Mutations in a minibinder against ribosomal protein S11

The target is 30S ribosomal protein S11 from Amniota.

Target sequence: MEGDKHKEALYLFKAGHWNQCHKLIIRHLASDAIINENYNYLKGFLEDLSPPERSTLIQDWDTAGLVYLDYIRVIEMLDRIQQLDCSAYELERLHTKVTSLCNRIEQIQCHNAKDRLAQSDMAKRVANLLRVVLSLQHSPEPASDSTPDVQRVPLRLLAPHIGRLPMPEDYALEELRSLTQSYLRELTVVTQ

Starting binder sequence: MLTSEQKAVFSSMEEFMEAMVKRYPERVKEIMEELLEEFKKDGIDPDAVEEFKKIKKKLFKKQ

Predicted complex (target, then binder):
Amino acid sequence: MEGDKHKEALYLFKAGHWNQCHKLIIRHLASDAIINENYNYLKGFLEDLSPPERSTLIQDWDTAGLVYLDYIRVIEMLDRIQQLDCSAYELERLHTKVTSLCNRIEQIQCHNAKDRLAQSDMAKRVANLLRVVLSLQHSPEPASDSTPDVQRVPLRLLAPHIGRLPMPEDYALEELRSLTQSYLRELTVVTQ
Amino acid sequence: MLTSEQKAVFSSMEEFMEAMVKRYPERVKEIMEELLEEFKKDGIDPDAVEEFKKIKKKLFKKQ
Repeated sequence: MEGDKHKEALYLFKAGHWNQCHKLIIRHLASDAIINENYNYLKGFLEDLSPPERSTLIQDWDTAGLVYLDYIRVIEMLDRIQQLDCSAYELERLHTKVTSLCNRIEQIQCHNAKDRLAQSDMAKRVANLLRVVLSLQHSPEPASDSTPDVQRVPLRLLAPHIGRLPMPEDYALEELRSLTQSYLRELTVVTQ
Repeated sequence: MLTSEQKAVFSSMEEFMEAMVKRYPERVKEIMEELLEEFKKDGIDPDAVEEFKKIKKKLFKKQ
């Protein structure tokens, strides 16, 4: 953890230098927080910067700080939904946010290997989140006896987003293998 | 004959495949060869599916 940079970000925020605070957070703090899954301080800074009176003064807010903030919020939303009875409305909201992230993660500017690692971790996590959300929406447990394919519906809704995510190589290749295998098996069942 | 839903799924997989071929051409080729062999053992001929034939052509186009 970069303690000096954390204190500098706080100082810039208290001084009202929103854009400089944001740049320092993105450049020096965000990737570490993502890789270590230590979101509390990153979320705190980004939420404090998110009111329109501050965020409209931040260069690249929509493609940097907001992407990290939405990522953290989506993880927290899923954790809560899995612990409680979730409504179809809440699942649809989560689905919308997750698919939005799939298009936005590649826009994160990477200046070093740590940034690329964080981006890849985010992409991997969002792909998994999308799979979980689609599974919850399209295969409720009560219909388990007659449910023909829990994984069947996600293919159409998964594949275009998975292909755009900058996932780690091994993960992306395993997703390709799994989706292709499932699709071909589905075709043989239909044609027989 | 494929349904409209099946054609949509295949089109989405084609986009995914194209993105993956751009990033990891040799690794994708290896995986597709492994899958094609597995499907042949199961009695599945990917060349009988027009959509997969298109993807197979694209994978080996730049050899």

Every structure and outcome below reflects a computed view of the interface, and none comes from an experiment.

1. Glu5→Asp/Phe10→Tyr/Tyr24→Ile is predicted to impair binding relative to the starting design, the initial reference. In the reference binder, Glu5 grazes target Arg156 and Phe10 rests on target Tyr183, both from helix 1, while Tyr24 in the following loop lies against target Glu169 and Leu173. The mutant cannot be placed reliably on the target, so its contacts are unknown. Replacing the flat ring at position 24 with a branched side chain may cost packing, but the effects cannot be separated.

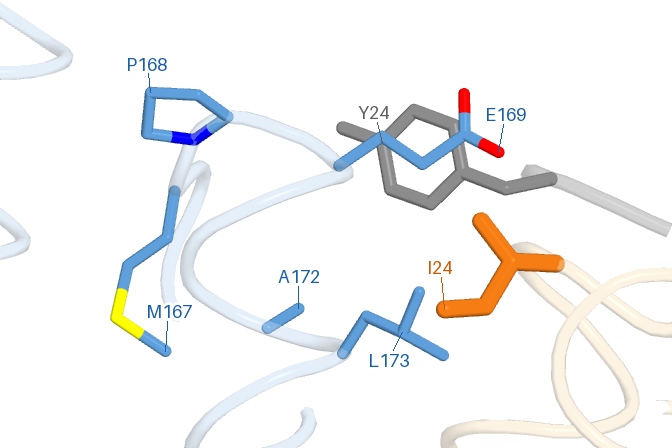
Binder Tyr24→Ile near target Glu169, Ala172 and Leu173, with the old side chain gray, the new one orange and target residues blue. Each close-up shows one of several predicted models, with close polar atoms joined by dashes; the text counts only contacts that most of the models share.

2. With Gln6→Phe/Arg27→Ile/Phe52→Lys, the modelled interaction gets weaker. In the reference, binder Gln6 makes a backbone hydrogen bond with target Tyr183, Arg27 in helix 2 forms a salt bridge with target Glu169, and Phe52 in helix 3 contacts target Leu184. No dependable pose emerges for the mutant. Isoleucine cannot form that salt bridge, and lysine brings charge to a hydrophobic contact, so either could contribute.

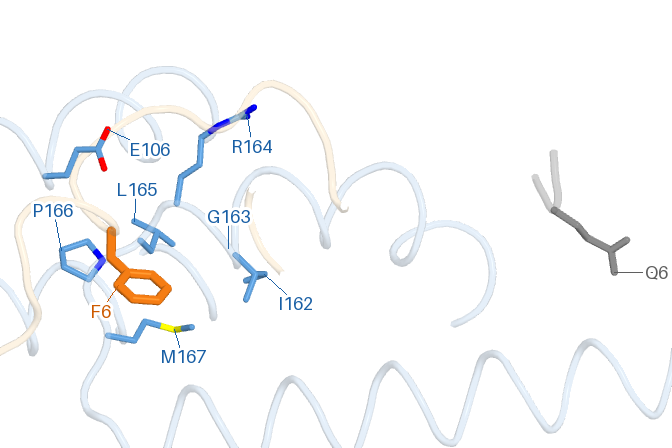
Binder Gln6→Phe, with the mutant overlaid on the earlier design's pose, shown with target Glu106 and Ile162 to Met167.

3. Ser12→Ile/Arg23→His/Arg27→Val is expected to hurt binding. Binder Ser12 originally sits against target Pro160, and Arg23, at the end of helix 1, hydrogen-bonds to the backbone of target Gly163 and Leu165. The mutant's position is uncertain. Histidine probably lacks the reach for those bonds, and valine gives up the charge that pairs with target Glu169.

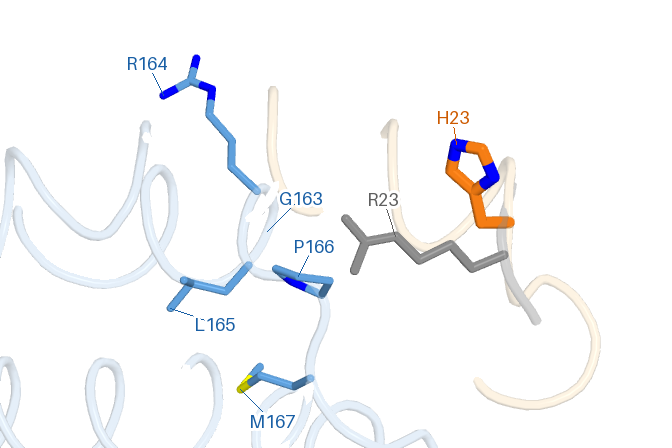
Binder Arg23→His, with the mutant overlaid on the earlier design's pose, beside target Gly163 to Met167.

4. For Met20→Ile/Arg23→Trp/Tyr24→Met, the prediction is weaker binding. Binder Met20 in helix 1 covers target Ala172 and Leu173 in the reference, whereas the mutant has no well-defined pose. It loses both the arginine that reaches the target backbone and the neighbouring tyrosine ring, so the result says little about isoleucine at position 20 alone.

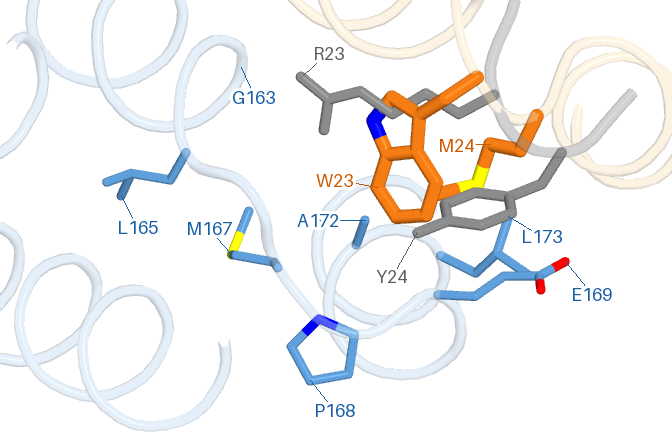
Binder Tyr24→Met and Arg23→Trp near target Gly163, Leu165, Glu169 and Leu173.

5. Phe10→Leu/Arg23→Tyr/Val49→Ala is predicted to weaken binding. The mutations shrink binder side chains that contact target Tyr183 (Phe10) and Leu187 (Val49, in helix 3), and the resulting arrangement is unresolved. Like histidine and tryptophan, tyrosine may be a poor substitute at position 23 for a long, flexible hydrogen-bond donor, although none is tested alone.

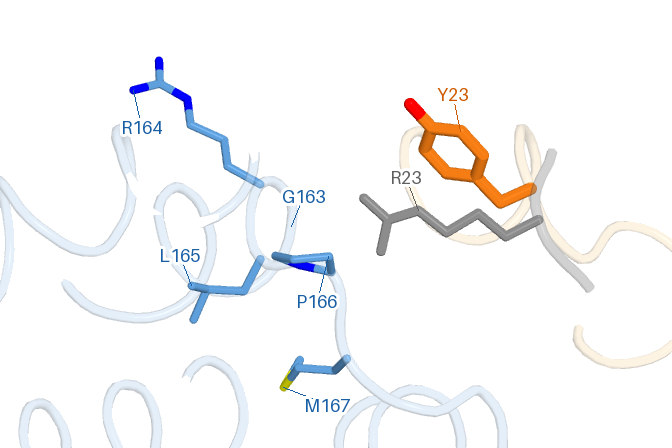
Binder Arg23→Tyr beside target Gly163 to Met167.

6. Leu2→Glu/Ala19→Tyr is expected to hurt the interaction. In the reference, Leu2 near the binder's N terminus touches target Leu187, and Ala19 in helix 1 lies against target Gly163. With no trustworthy pose, the cause is open: glutamate is a poor partner for leucine, and a rigid ring may not fit so close to the target backbone.

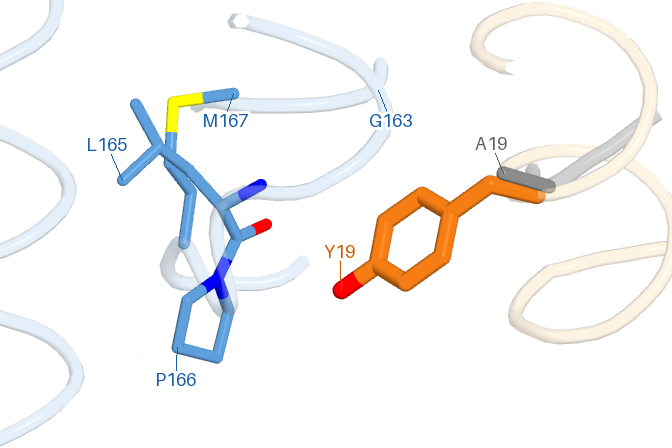
Binder Ala19→Tyr, with the mutant overlaid on the earlier design's pose, near target Gly163, Leu165, Pro166 and Met167.

7. The modelled interaction weakens with Ser12→Asn/Tyr24→His. The original binder residues meet target Pro160 and the Glu169/Leu173 patch, respectively, and the mutant's contacts cannot be assigned. Histidine keeps a ring at position 24, but a smaller, more polar one that may suit the leucine less well.

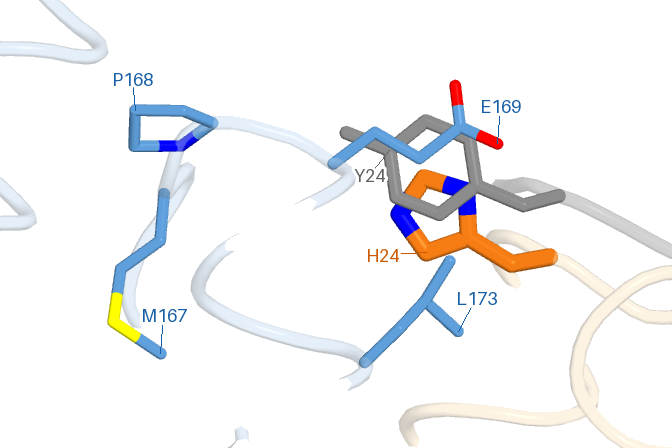
Binder Tyr24→His near target Met167, Pro168, Glu169 and Leu173.

8. Val28→Ile/Glu34→Lys/Glu38→Arg, all in binder helix 2, is predicted to impair binding. In the reference, Val28 contacts target Leu176, Glu34 forms a salt bridge with target Arg177, and Glu38 brushes target Arg177 and Gln181. The mutant lacks a reliable pose. Reversing both charges near the target arginine plausibly turns attraction into repulsion, and extra bulk at position 28 may add strain.

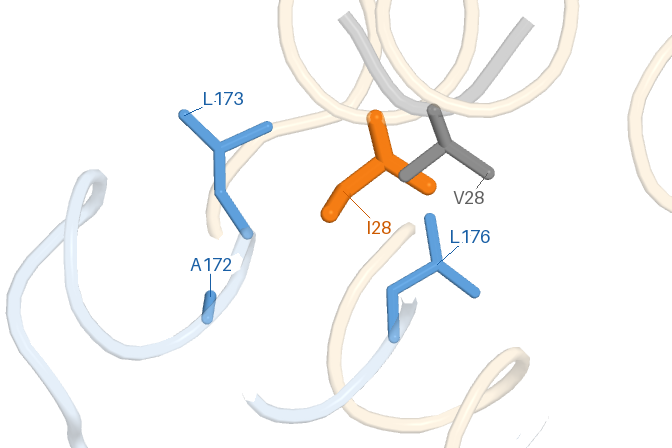
Binder Val28→Ile near target Ala172, Leu173 and Leu176.

9. Weaker binding is predicted for Met13→Asn/Leu35→Gly/Glu38→Leu. Binder Met13 in helix 1 originally spans target Leu179, Thr180 and Tyr183, while Leu35 in helix 2 covers target Thr180 and Gln181. The mutant's placement is uncertain, but it plausibly loses central hydrophobic packing, and glycine also tends to destabilize helices. The starting design remains the reference.

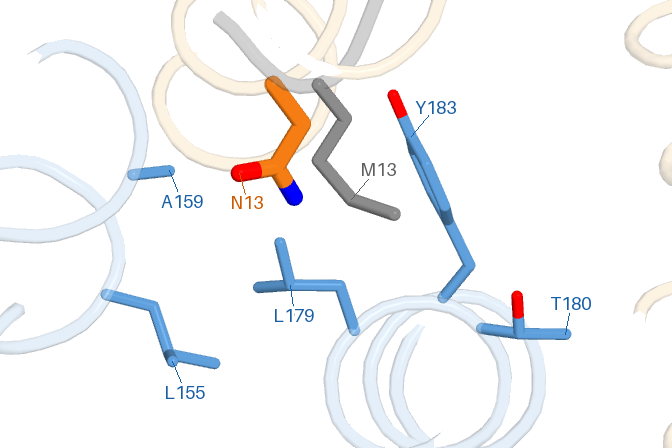
Binder Met13→Asn near target Leu179, Thr180 and Tyr183.

10. Ala19→Met/Tyr24→Phe is predicted to improve binding, and this mutant becomes the reference. Where binder Ala19 meets only target Gly163, methionine also reaches Pro160 and Arg164. Binder Phe24 keeps the contacts with target Glu169 and Leu173 and adds Ala172, suggesting that the ring matters more than the hydroxyl. The broader packing apparently outweighs the loss of binder Arg23's hydrogen bond to target Gly163, though neither mutation can be credited alone.

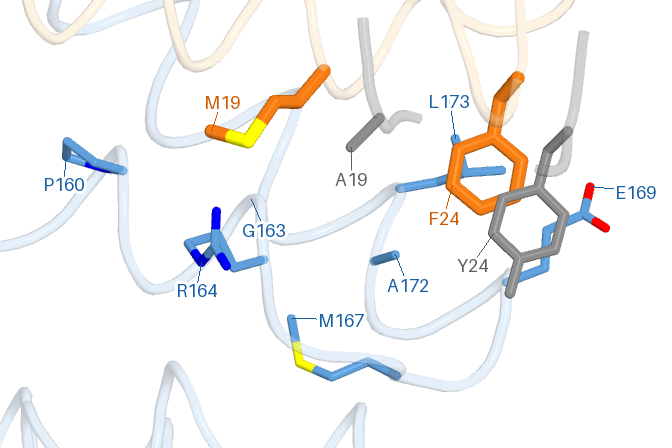
Binder Tyr24→Phe and Ala19→Met with target Pro160, Gly163, Arg164, Glu169, Ala172 and Leu173.

11. With Val9→Ile/Glu15→Arg/Gly43→Thr, the modelled interaction gets much stronger, and all of these mutations enter the reference. Binder Val9 only skims target Leu155 and Arg156, whereas Ile9 settles against target Glu186 and Leu187, which suggests that the start of helix 1 has shifted. Binder Glu5 gains contact with target Val190, Gln6 hydrogen-bonds to target Thr191, and Ser12 gains a backbone hydrogen bond with target Tyr183. In exchange, binder Phe10 leaves target Tyr183 and Met13 leaves target Leu179. On the binder, Arg15 has no persistent target contact and loop residue Thr43 only grazes target Thr188, so contacts do not explain their roles.

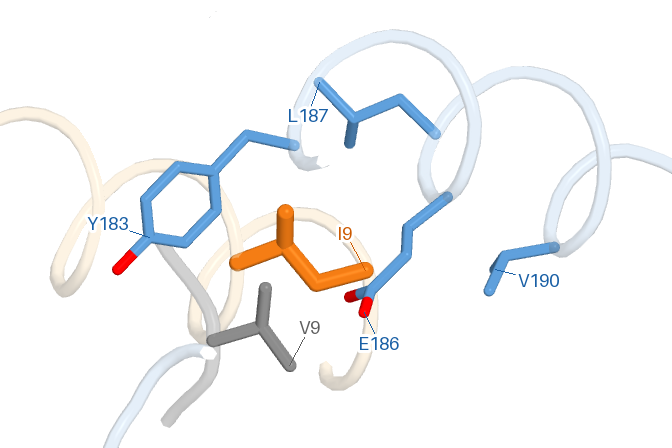
Binder Val9→Ile, with the old binder overlaid on the new pose, near target Tyr183, Glu186, Leu187 and Val190.

12. Ser12→Val/Met19→Ile/Phe39→Val is expected to hurt binding considerably. Binder Val12 still touches target Arg156 and Tyr183, but serine's hydrogen bonds to Tyr183 disappear. Binder Ile19 trades target Pro160 for Arg164, and Val39 in helix 2 keeps target Leu184 but no longer reaches Leu187. Although binder Ile44 gains contact with target Thr188, the N-terminal part of helix 1 loses target Glu186, Val190 and Thr191. Together, the mutations appear to undo much of the previous rearrangement.

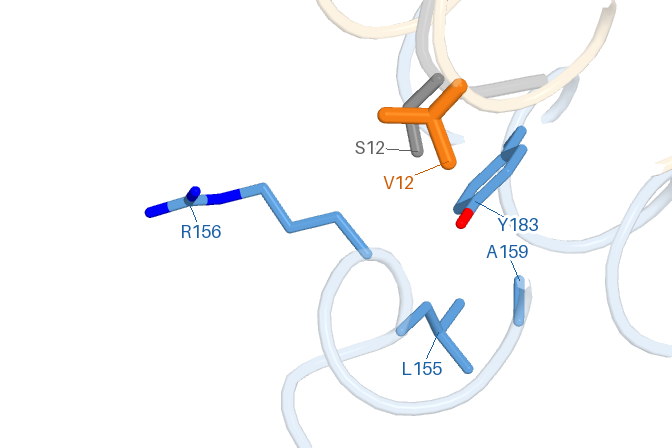
Binder Ser12→Val near target Leu155, Arg156, Ala159 and Tyr183.

13. Phe16→Ala/Phe24→Asn/Glu38→Gln is predicted to weaken binding sharply. In the reference, Phe16 in binder helix 1 fills a largely hydrophobic pocket formed by target Ala159, Ile162, Gly163, Leu176 and Leu179. Binder Phe24 covers target Glu169, Ala172 and Leu173, while Glu38 has only marginal contact with target Gln181. The mutant has no dependable pose, and removal of the aromatic rings is the likeliest reason.

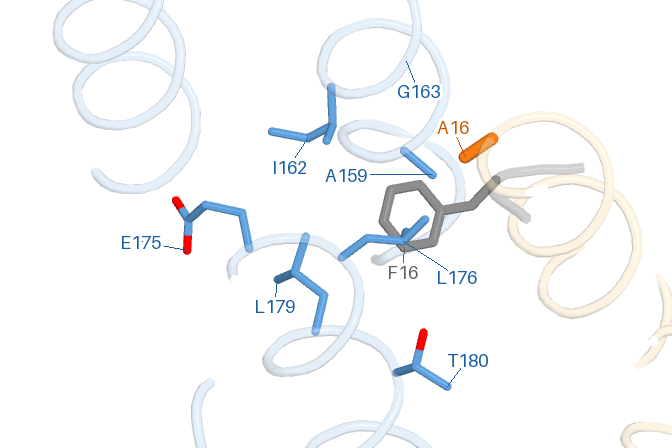
Binder Phe16→Ala with target Ala159, Ile162, Gly163, Leu176 and Leu179.

14. For Phe16→Tyr/Ile31→Met/Phe52→Ile, the modelled interaction gets much weaker. Binder Tyr16 meets the same target residues as phenylalanine, Met31 in helix 2 keeps target Leu176 and Arg177 but loses Leu173, and Ile52 still touches target Leu184. Binder Phe10, Met13 and Met17 gain contacts, but helix 1 again loses target Glu186, Val190 and Thr191. A hydroxyl in the hydrophobic pocket may disturb the helix, although the local contacts alone do not explain so large a loss.

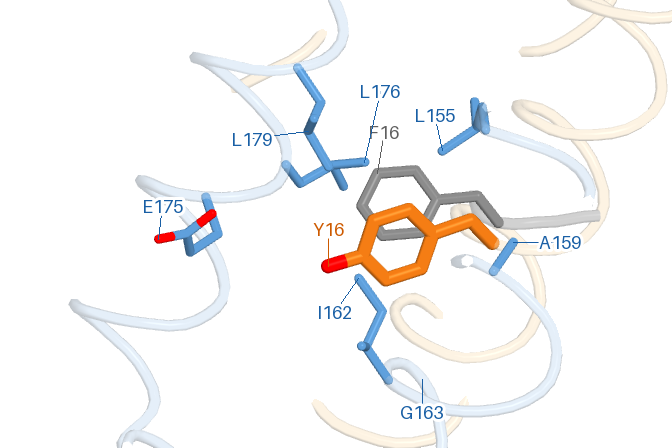
Binder Phe16→Tyr with target Ala159, Ile162, Gly163, Glu175, Leu176 and Leu179.

15. Met17→Gln/Met20→Ile/Val28→Ala is expected to help binding, and the mutant becomes the reference. Binder Met17 in helix 1 simply rests on target Thr180, whereas Gln17 hydrogen-bonds to it and contacts target Leu176. Binder Ile20 keeps target Ala172 and Leu176 but gives up Gly163, and Ala28 only brushes the target leucines at 173 and 176. Binder Arg27 gains a salt bridge with target Asp170, while Phe24 loses target Leu173. The new polar bonds may outweigh the reduced packing. Isoleucine at position 20 also occurs in mutant 4, so it is evidently tolerated in the present setting and may not have caused that loss.

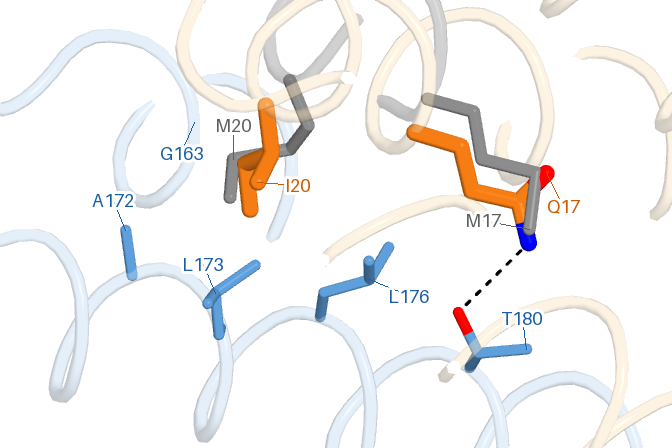
Binder Met20→Ile and Met17→Gln with target Gly163, Ala172, Leu173, Leu176 and Thr180.

Mutant 15 is the best design overall, with a confidently modelled interface and much stronger predicted binding than the start. It carries Val9→Ile/Glu15→Arg/Met17→Gln/Ala19→Met/Met20→Ile/Tyr24→Phe/Val28→Ala/Gly43→Thr.

Final binder sequence: MLTSEQKAIFSSMERFQEMIVKRFPERAKEIMEELLEEFKKDTIDPDAVEEFKKIKKKLFKKQ

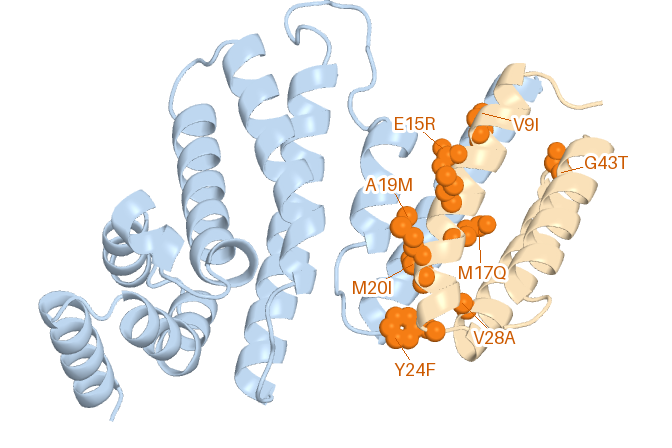
The final complex, with the target pale blue, the binder pale orange and side chains that differ from the start as orange spheres.

The predictions favor a binder whose first two helices lay hydrophobic side chains along the target from Ala159 to Thr191, though the mutations come in groups and single-position preferences are inferred. Binder Phe16 fills the pocket by target Ile162, Leu176 and Leu179, Phe24 covers target Glu169 and Ala172, and flexible Met19 lies over target Pro160 to Arg164. Binder Ile20, Ile31 and Leu35 follow the target helix from Ala172 to Gln181, while Ile9, Phe10, Met13, Phe39 and Phe52 cover the patch around target Tyr183, Leu184 and Leu187.

The favored polar residues each have a matching partner. Binder Gln6, Ser12 and Gln17 hydrogen-bond to target Thr191, Tyr183 and Thr180, respectively, and binder Arg23 reaches the target backbone at Leu165 and Met167. Binder Arg27 pairs with target Glu169 and Asp170, while binder Glu34 and Glu38 meet target Arg177 and Gln181. The predictions argue against replacing binder Ser12, Phe16 or the arginines at 23 and 27, putting a non-aromatic or more polar side chain at 24, shrinking the hydrophobic residues at 13, 35 and 39, or placing positive charge opposite target Arg177.